User: What chemical problem does this site on the DUF309 domain-containing protein from Cyanobacteriota pose for an antibody Fv?

Target: MDENIGLDLGIEQFNRQDFYACHDTLEAVWLEANPMEKNFYQGILQIAVAHYHLSNHNWRGAVTLLGEGIRRLRNFRPHHRGVDIENLFQTSALLLQDLQAIAPEKLPQWLDQASKEQLAPQIKVESK

Starting design: VH: QVQLVQSGAEVKKPGSSVKVSCKASGGIFDLYYYSWVRQAPGQGLEWMGSINLILETTNYAQKFQGRVTITADESTSTAYMELSSLRSEDTAVYYCARGLNYSFKHWGQGTLVTVSS VL: DIQMTQSPSSVSASVGDRVTITCRASQGIGLKVNWYQQKPGKAPKLLIYAADTLDSGVPSRFSGSGSGTDFTLTISSLQPEDFATYYCQQSYNGVTFGQGTKVEIK

Computed backbone of the complex, before any changes:
């Protein structure tokens, strides 16, 4: 898949909360990416998979992958390939803090409250 | 492309063990569940167990608890299933499968294991 | 273990027919059902996950529905390539497959 087309599609899928599809798209891009870019795509797709696990009430999977994805994106801040990585990094880190502050068995209740009060996660891009 | 390539067919005697490999290419090896599903001739699908590489845990079907061991080697991107104390009813095609959870999106080609005296 | 009971065990149908396969769980499992298609000599292929979500590349004539204990796979207009065996699978606690439903040419 063309790298730019794949990145744009993956972001669109993420922003629609189609996290499984986002993973598939960005993994295809990751497979053909040069070594210096692999962590960029992997970081984003791991955050997407974390949200997928969160929606399935898998607290441990979500926390683990969120932390790993955040770490992989550290060196791509503030912007990379037109993506606002600083925003994604900071919003994901805040979510991780929130998840770590709750008991895992309370996750369904926490998610129900969060969905009533918060916007869905978004990846911001530089536009023209 | 994601590929799961399994080791070749095996013929085994009752009481022995078999270890089937599943080499993954295309994909981030430790982002997934790797599962083993078998199918006896003319029969349905039977889950044996899985390894969750995100959390490094295993989950075995009750029927196979104590006879099956599922492992993975990150350095070779290979998952393994070992089944011990083989019986004739263990004759089956053994599949490995991969997914983000127990939704098995990618499957290996299958490995025929024949248990006969 | 959670038991998954499929019905029917086989169906004879013509191209263009609507085919419905049901799957019943022995306890409530929410939406944690997947559906697979398998052709002879081939590995299963994921069609639907989370009860009603089509996997990428699966034709829109396939659909899934249900929640709790009762789930349905529907093929709205059967095509020649759809003659296969279909399995439901729960993902709520470990994995259990239904016994399969063979869809055959009438």
């Amino acid at each position: 898949m063309d790298e730019n087309i794949g990145l744009d599609l993956g972001i669109e899928q993420f922003n629609r909360q189609d996290f499984y599809a986002c993973h598939d798209t960005l993994e295809a891009v990751w497979l053909e990416a040069n070594p210096m870019e692999k962590n960029f795509y992997q970081g984003i797709l791991q955050i997407a998979v974390a949200h997928y696990h969160l929606s399935n009430h898998n607290w441990r999977g979500a926390v683990t992958l969120l932390g790993e994805g955040i770490r992989r994106l550290r060196n791509f801040r503030p912007h990379h390939r037109g993506v606002d990585i600083e925003n994604l990094f900071q919003t994901s880190a805040l979510l991780l803090q929130d998840l770590q502050a709750i008991a895992p068995e309370k996750l369904p209740q926490w998610l129900d409250q969060a969905s009533k009060e918060q916007l869905a996660p978004q990846i911001k891009v530089e536009s023209k | 492309q994601v590929q799961l390539v399994q080791s070749g067919a095996e013929v085994k005697k009752p009481g022995s063990s078999v270890k089937v490999s599943c080499k993954a290419s295309g994909g981030i090896f430790d982002l997934y569940y790797y599962s083993w599903v078998r199918q006896a001739p003319g029969q349905g699908l039977e889950w044996m167990g899985s390894i969750n590489l995100i959390l490094e845990t295993t989950n075995y079907a009750q029927k196979f608890q104590g006879r099956v061991t599922i492992t993975a080697d990150e350095s070779t991107s290979t998952a393994y299933m070992e089944l011990s104390s083989l019986r004739s009813e263990d004759t089956a095609v053994y599949y490995c499968a991969r997914g983000l959870n127990y939704s098995f999106k990618h499957w290996g080609q299958g490995t025929l294991v024949t248990v006969s005296s | 273990d959670i038991q998954m009971t499929q019905s029917p065990s086989s169906v004879s149908a013509s191209v263009g027919d609507r085919v419905t396969i049901t799957c019943r769980a022995s306890q409530g499992i929410g939406l944690k059902v997947n559906w697979y298609q398998q052709k002879p000599g081939k590995a299963p292929k994921l069609l639907i996950y989370a009860a009603d979500t089509l996997d990428s590349g699966v034709p829109s004539r396939f659909s899934g529905s249900g929640s709790g204990t009762d789930f349905t796979l529907t093929i709205s207009s059967l095509q020649p390539e759809d003659f296969a065996t279909y399995y439901c699978q729960q993902s709520y606690n470990g994995v259990t497959f239904g016994q399969g439903t063979k869809v055959e040419i009438k």

Advisor: The site is mostly helical and mixes greasy and aromatic side chains, including Y20, W30, L45, V49 and Y52, with polar ones such as H23, D24, E27 and R60. A binder has to cover the first kind while giving the second suitable partners. All structures and binding effects here are model predictions, not experimental findings. Numbering runs sequentially along each chain, and binder residues are called heavy or light.

User: The first trial is heavy L100->S. What happens?

Advisor: This CDR-H3 leucine sits against target Y20, H23, V49 and Y52. The substitution is predicted to be very harmful. The variant has no reliable pose, but serine is probably too small and polar to fill that space.

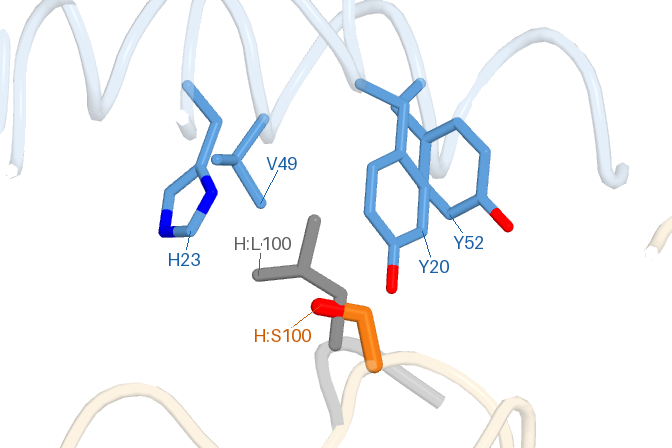
Heavy L100->S overlaid on the earlier pose near target Y20, H23, V49 and Y52, with the old side chain gray, the new one orange and target residues blue. Dashes in these pictures mark polar contacts in a single prediction; a bond that most other predictions lack is treated as absent in the text.

User: And heavy L100->Y?

Advisor: Tyrosine replaces the same leucine amid those target side chains, and is predicted to be harmful. Its placement is uncertain. Taken with serine, this suggests the space suits a medium-sized aliphatic group rather than bulk alone.

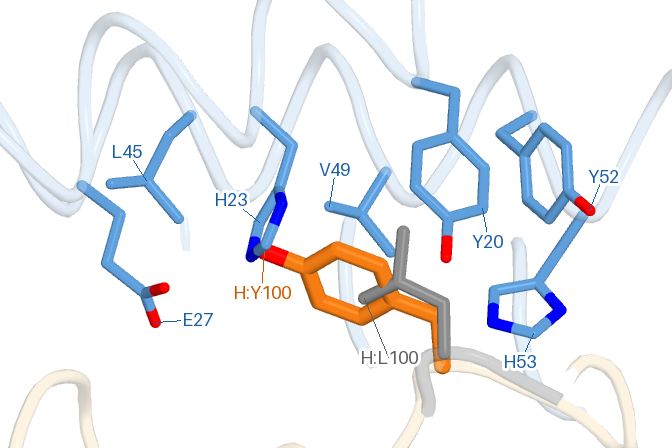
Heavy L100->Y overlaid on the earlier pose near target Y20, H23, V49 and Y52.

User: What about heavy I28->N?

Advisor: In CDR-H1, this isoleucine rests on target W30, Q42 and L45, while its backbone hydrogen-bonds to target E27. The prediction is that asparagine is harmful. No dependable pose emerges, though an amide is probably a poor cover for tryptophan and leucine.

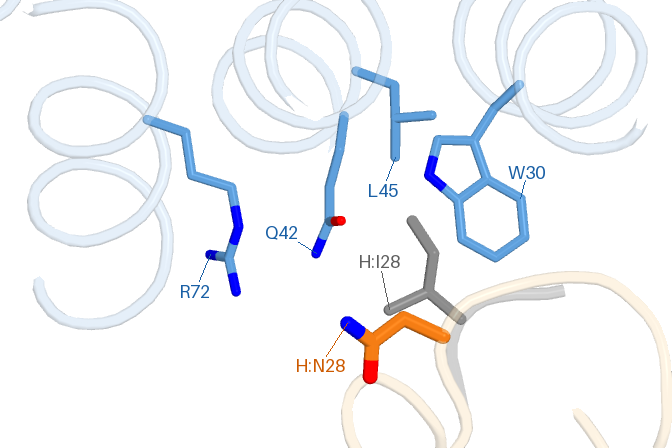
Heavy I28->N overlaid on the earlier pose near target W30, Q42 and L45.

User: How does heavy K105->G fare?

Advisor: The CDR-H3 lysine only grazes target Y20 and D24. Removing its side chain is predicted to be harmful. The variant cannot be placed confidently, but a positive charge near the aspartate may matter more than the faint contact suggests.

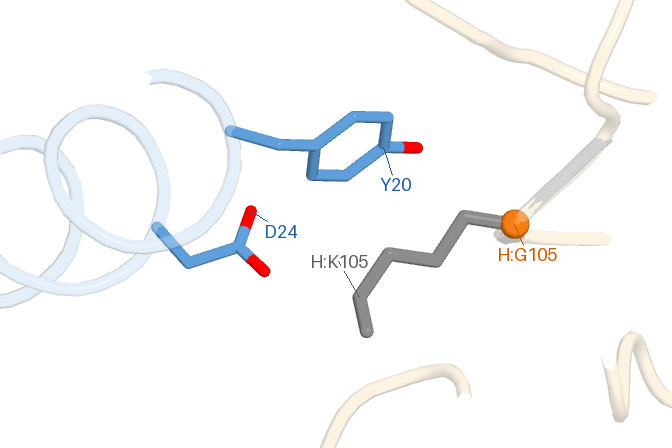
Heavy K105->G overlaid on the earlier pose near target Y20 and D24.

User: What does heavy I28->Q do?

Advisor: It replaces the isoleucine lying on target W30, Q42 and L45, and is predicted to be harmful. The pose is unsettled. Glutamine reaches farther than asparagine, but likely brings the same polar mismatch.

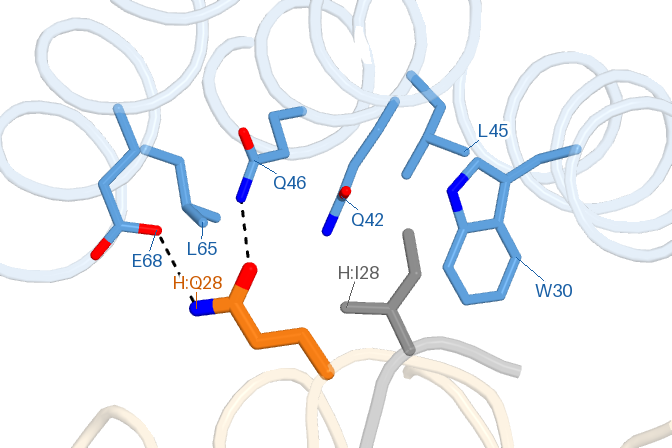
Heavy I28->Q near target W30, Q42 and L45.

User: And heavy L31->V?

Advisor: This CDR-H1 leucine touches target V49 and L65. Shortening it is predicted to be harmful. With no trustworthy pose, one can only infer that valine lacks the reach.

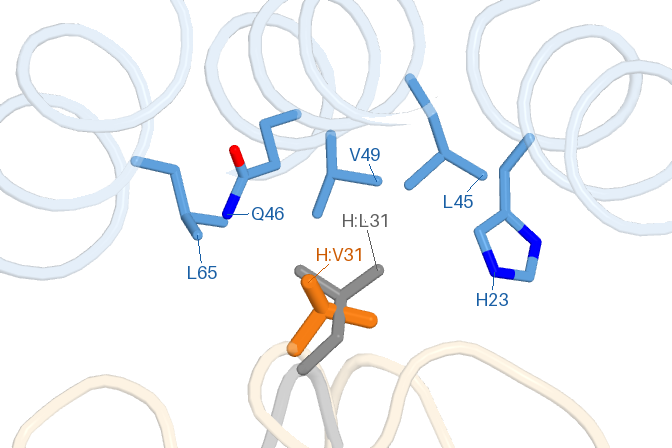
Heavy L31->V near target V49 and L65.

User: What comes of heavy L55->R?

Advisor: The leucine, in CDR-H2, leans on target R60. Arginine here is predicted to be harmful. The geometry is unresolved, but repulsion between neighbouring positive charges is a plausible cause.

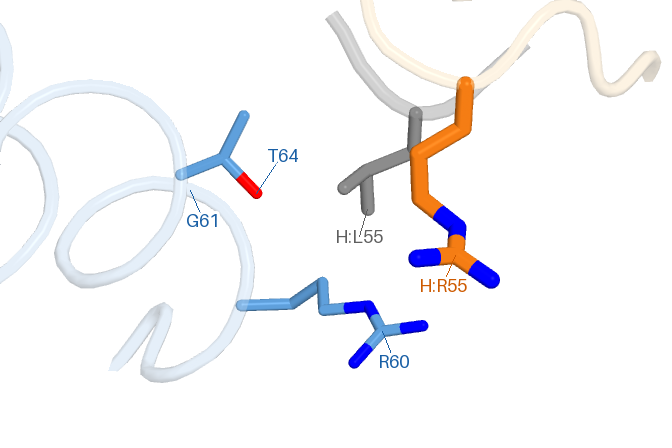
Heavy L55->R near target R60, G61 and T64.

User: How about heavy Y32->W?

Advisor: This CDR-H1 tyrosine hydrogen-bonds to target H23 and E27 and lies against that histidine. The substitution is predicted to be harmful. Its contacts cannot be read reliably, though tryptophan may be too bulky for this polar spot.

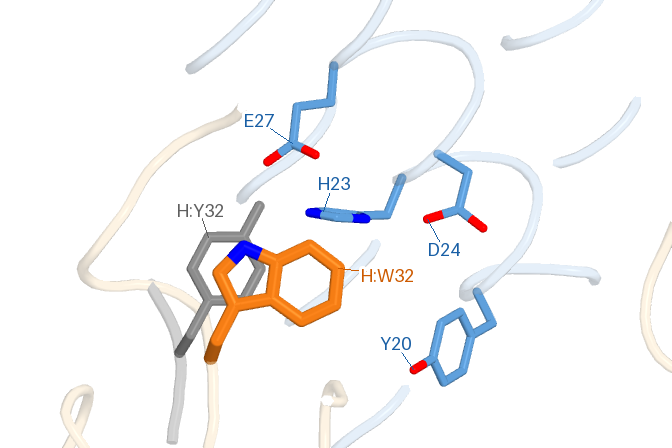
Heavy Y32->W near target Y20, H23, D24 and E27.

User: What about heavy K105->S?

Advisor: The lysine again starts out just brushing target Y20 and D24, and replacing it is predicted to be harmful. The pose stays uncertain. Serine and glycine both lack its length and charge, which points to those properties.

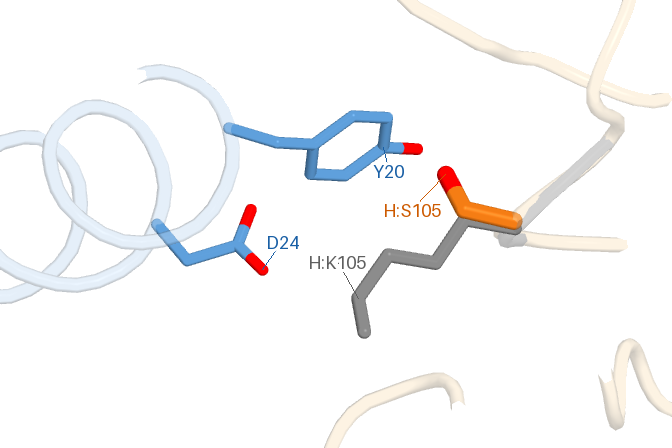
Heavy K105->S overlaid on the earlier pose near target Y20 and D24.

User: And heavy G27->S?

Advisor: This CDR-H1 glycine makes only glancing contact with target E27, W30 and L31. Serine is predicted to be very helpful, and this variant replaces the start as the working design. The new residue merely skims target E27 and W30, and heavy Y32 stops packing against target H23, so the contacts do not explain the gain. Serine, being less flexible than glycine, may steady the loop.

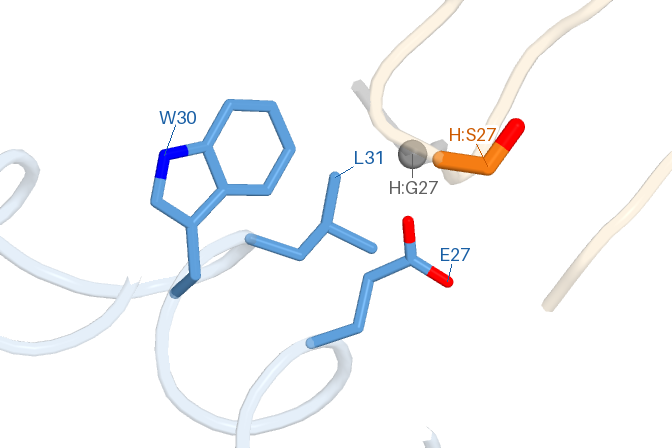
Heavy G27->S near target E27, W30 and L31.

User: What does heavy Y32->H do?

Advisor: In the working design, the tyrosine hydrogen-bonds to target H23 and E27 and presses against the glutamate. Histidine is predicted to be helpful and is carried forward. It both hydrogen-bonds to and packs against target H23. The starting salt bridge from heavy R98 to target E27 reappears, and the heavy L100 backbone gains a hydrogen bond to target Y20. Heavy L31 trades target V49 and L65 for Q46. A smaller ring probably leaves room for its neighbours to settle, which would also fit the tryptophan result.

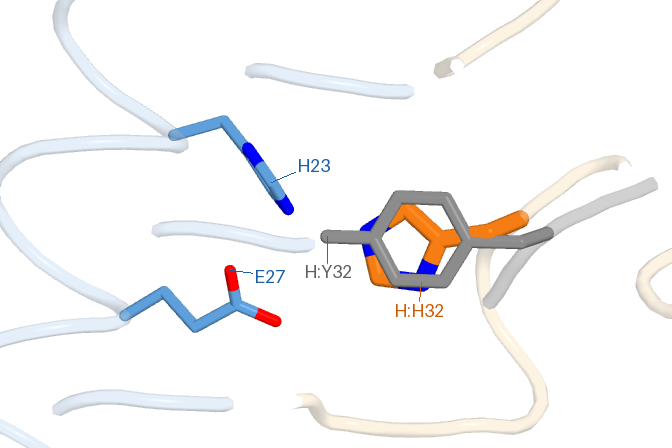
Heavy Y32->H near target H23 and E27.

User: How does heavy S103->V fare?

Advisor: This CDR-H3 serine meets the target through a backbone hydrogen bond to Y20. The substitution is predicted to be helpful, so it joins the working design. Valine keeps that bond and also nestles against the tyrosine, probably burying more of its ring.

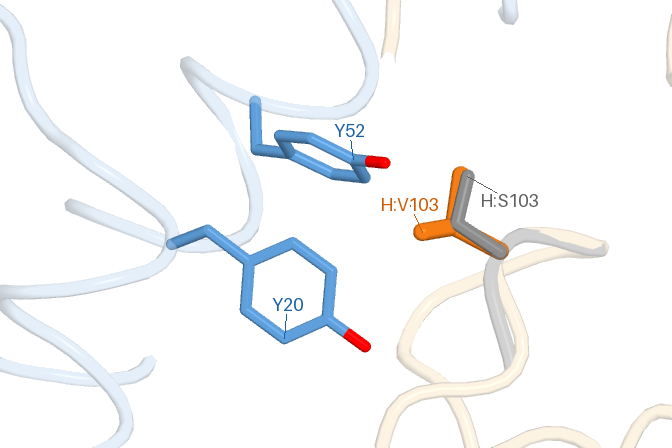
Heavy S103->V near target Y20 and Y52.

User: What about heavy N101->M?

Advisor: The CDR-H3 asparagine hydrogen-bonds to target Y52 and rests against it. Methionine is predicted to be harmful, and the asparagine stays. The longer side chain touches target Y52, H53 and N56. Heavy Y33 gains contact with target H53, heavy I54 with target T64, and light K32 hydrogen-bonds to target N56. However, the bond to target Y52 disappears, as do the heavy L100 backbone bonds to target Y20 and H53. The added contacts apparently cannot make up for those.

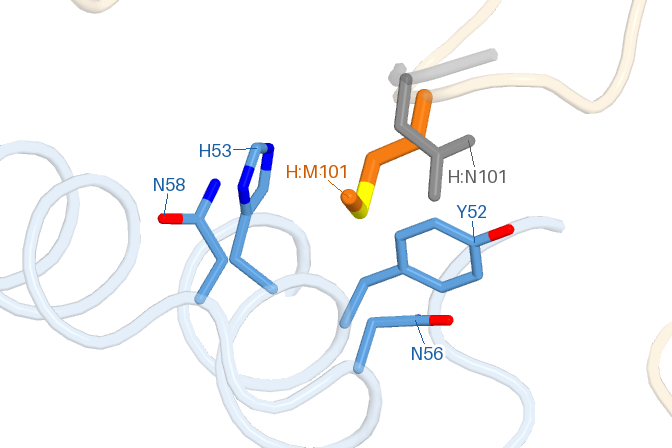
Heavy N101->M near target Y52, H53, N56 and N58.

User: And light N93->S?

Advisor: This CDR-L3 asparagine has no lasting contact with the target. The swap is predicted to be harmless, with about the same result, and is not kept. Serine makes no consistent contact either, which likely explains why little changes.

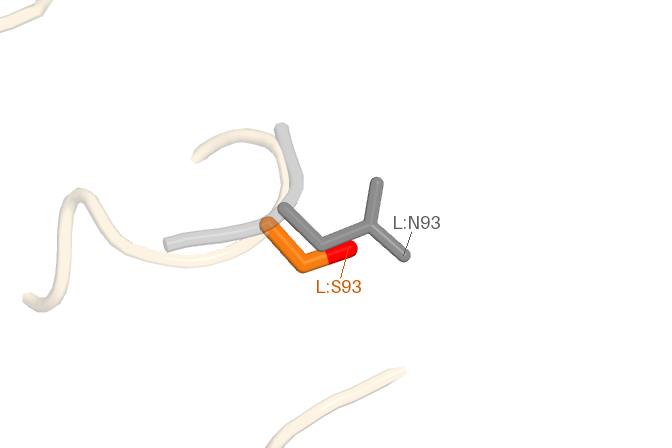
Light N93->S, with no target residue close enough to be drawn.

User: What does heavy I28->Q do in the current working design?

Advisor: The isoleucine now lies against target E27, W30, Q42 and L45, with its backbone bonded to that glutamate. Here glutamine is predicted to be very harmful, so isoleucine remains. Glutamine keeps the backbone bond, still touches target W30, Q42 and L45, and adds a hydrogen bond to Q42, but no longer packs against E27. As with the earlier amides, the likely cost is burying a polar group against a largely greasy patch.

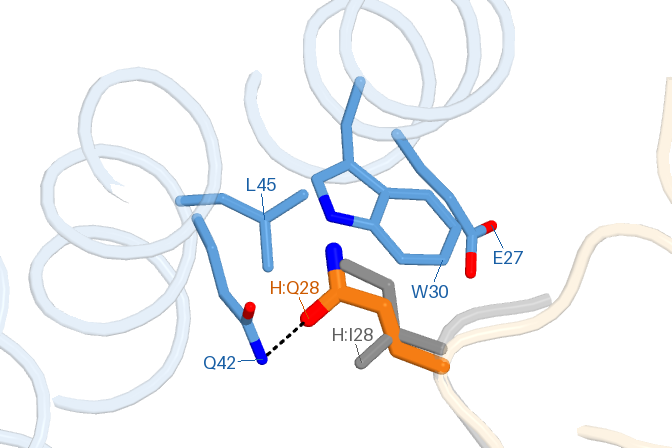
Heavy I28->Q near target E27, W30, Q42 and L45.

User: How about heavy T57->E?

Advisor: The CDR-H2 threonine does not consistently reach the target. Glutamate is predicted to be harmless but no improvement, and is not carried forward. It does form a salt bridge with target R60, perhaps worth little because water competes for both charges.

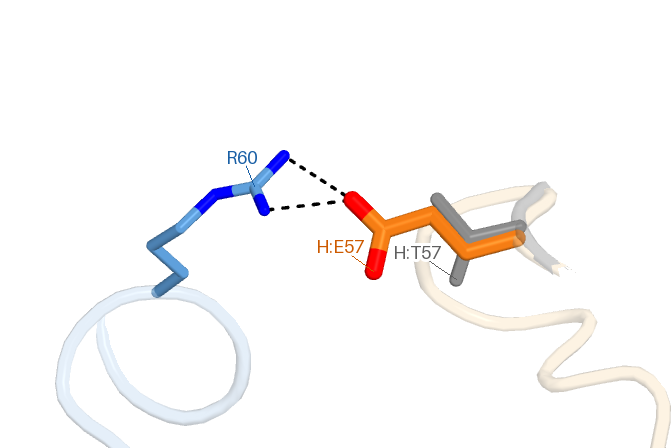
Heavy T57->E near target R60.

User: Which design is best overall?

Advisor: The one carrying heavy G27->S, Y32->H and S103->V. It is predicted to be far better than the start, and its modelled interface is confident.

Final design: VH: QVQLVQSGAEVKKPGSSVKVSCKASGSIFDLHYYSWVRQAPGQGLEWMGSINLILETTNYAQKFQGRVTITADESTSTAYMELSSLRSEDTAVYYCARGLNYVFKHWGQGTLVTVSS VL: DIQMTQSPSSVSASVGDRVTITCRASQGIGLKVNWYQQKPGKAPKLLIYAADTLDSGVPSRFSGSGSGTDFTLTISSLQPEDFATYYCQQSYNGVTFGQGTKVEIK

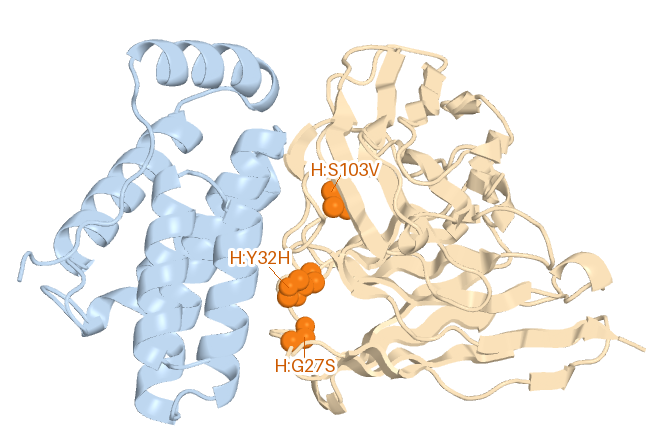
The whole final complex, with the target pale blue, the binder pale orange and side chains that differ from the start as orange spheres.

User: What does this target want from a binder?

Advisor: The predictions favor well-fitted aliphatic side chains: leucine at heavy 100 among target Y20, H23, V49 and Y52, isoleucine at heavy 28 over target W30 and L45, and valine at heavy 103 against target Y20. They also prefer leucine to the alternatives tried at heavy 31 and 55, and serine to glycine at heavy 27.

Around these, they favor compact hydrogen-bonding residues, with heavy H32 meeting target H23 and heavy N101 meeting target Y52. Positive charges face the acids: in the final model, heavy R98 pairs with target E27 and heavy K105 with target D24. Heavy I54 against target H53 and L65, light Y49 against target Y20 and light K32 bonded to the target N56 backbone also line the interface, though none is varied here.

The predictions argue against amides at heavy 28, serine or tyrosine at heavy 100, tryptophan at heavy 32, methionine at heavy 101, arginine beside target R60 and losing the lysine at heavy 105. An extra hydrogen bond or salt bridge does not by itself improve predicted binding.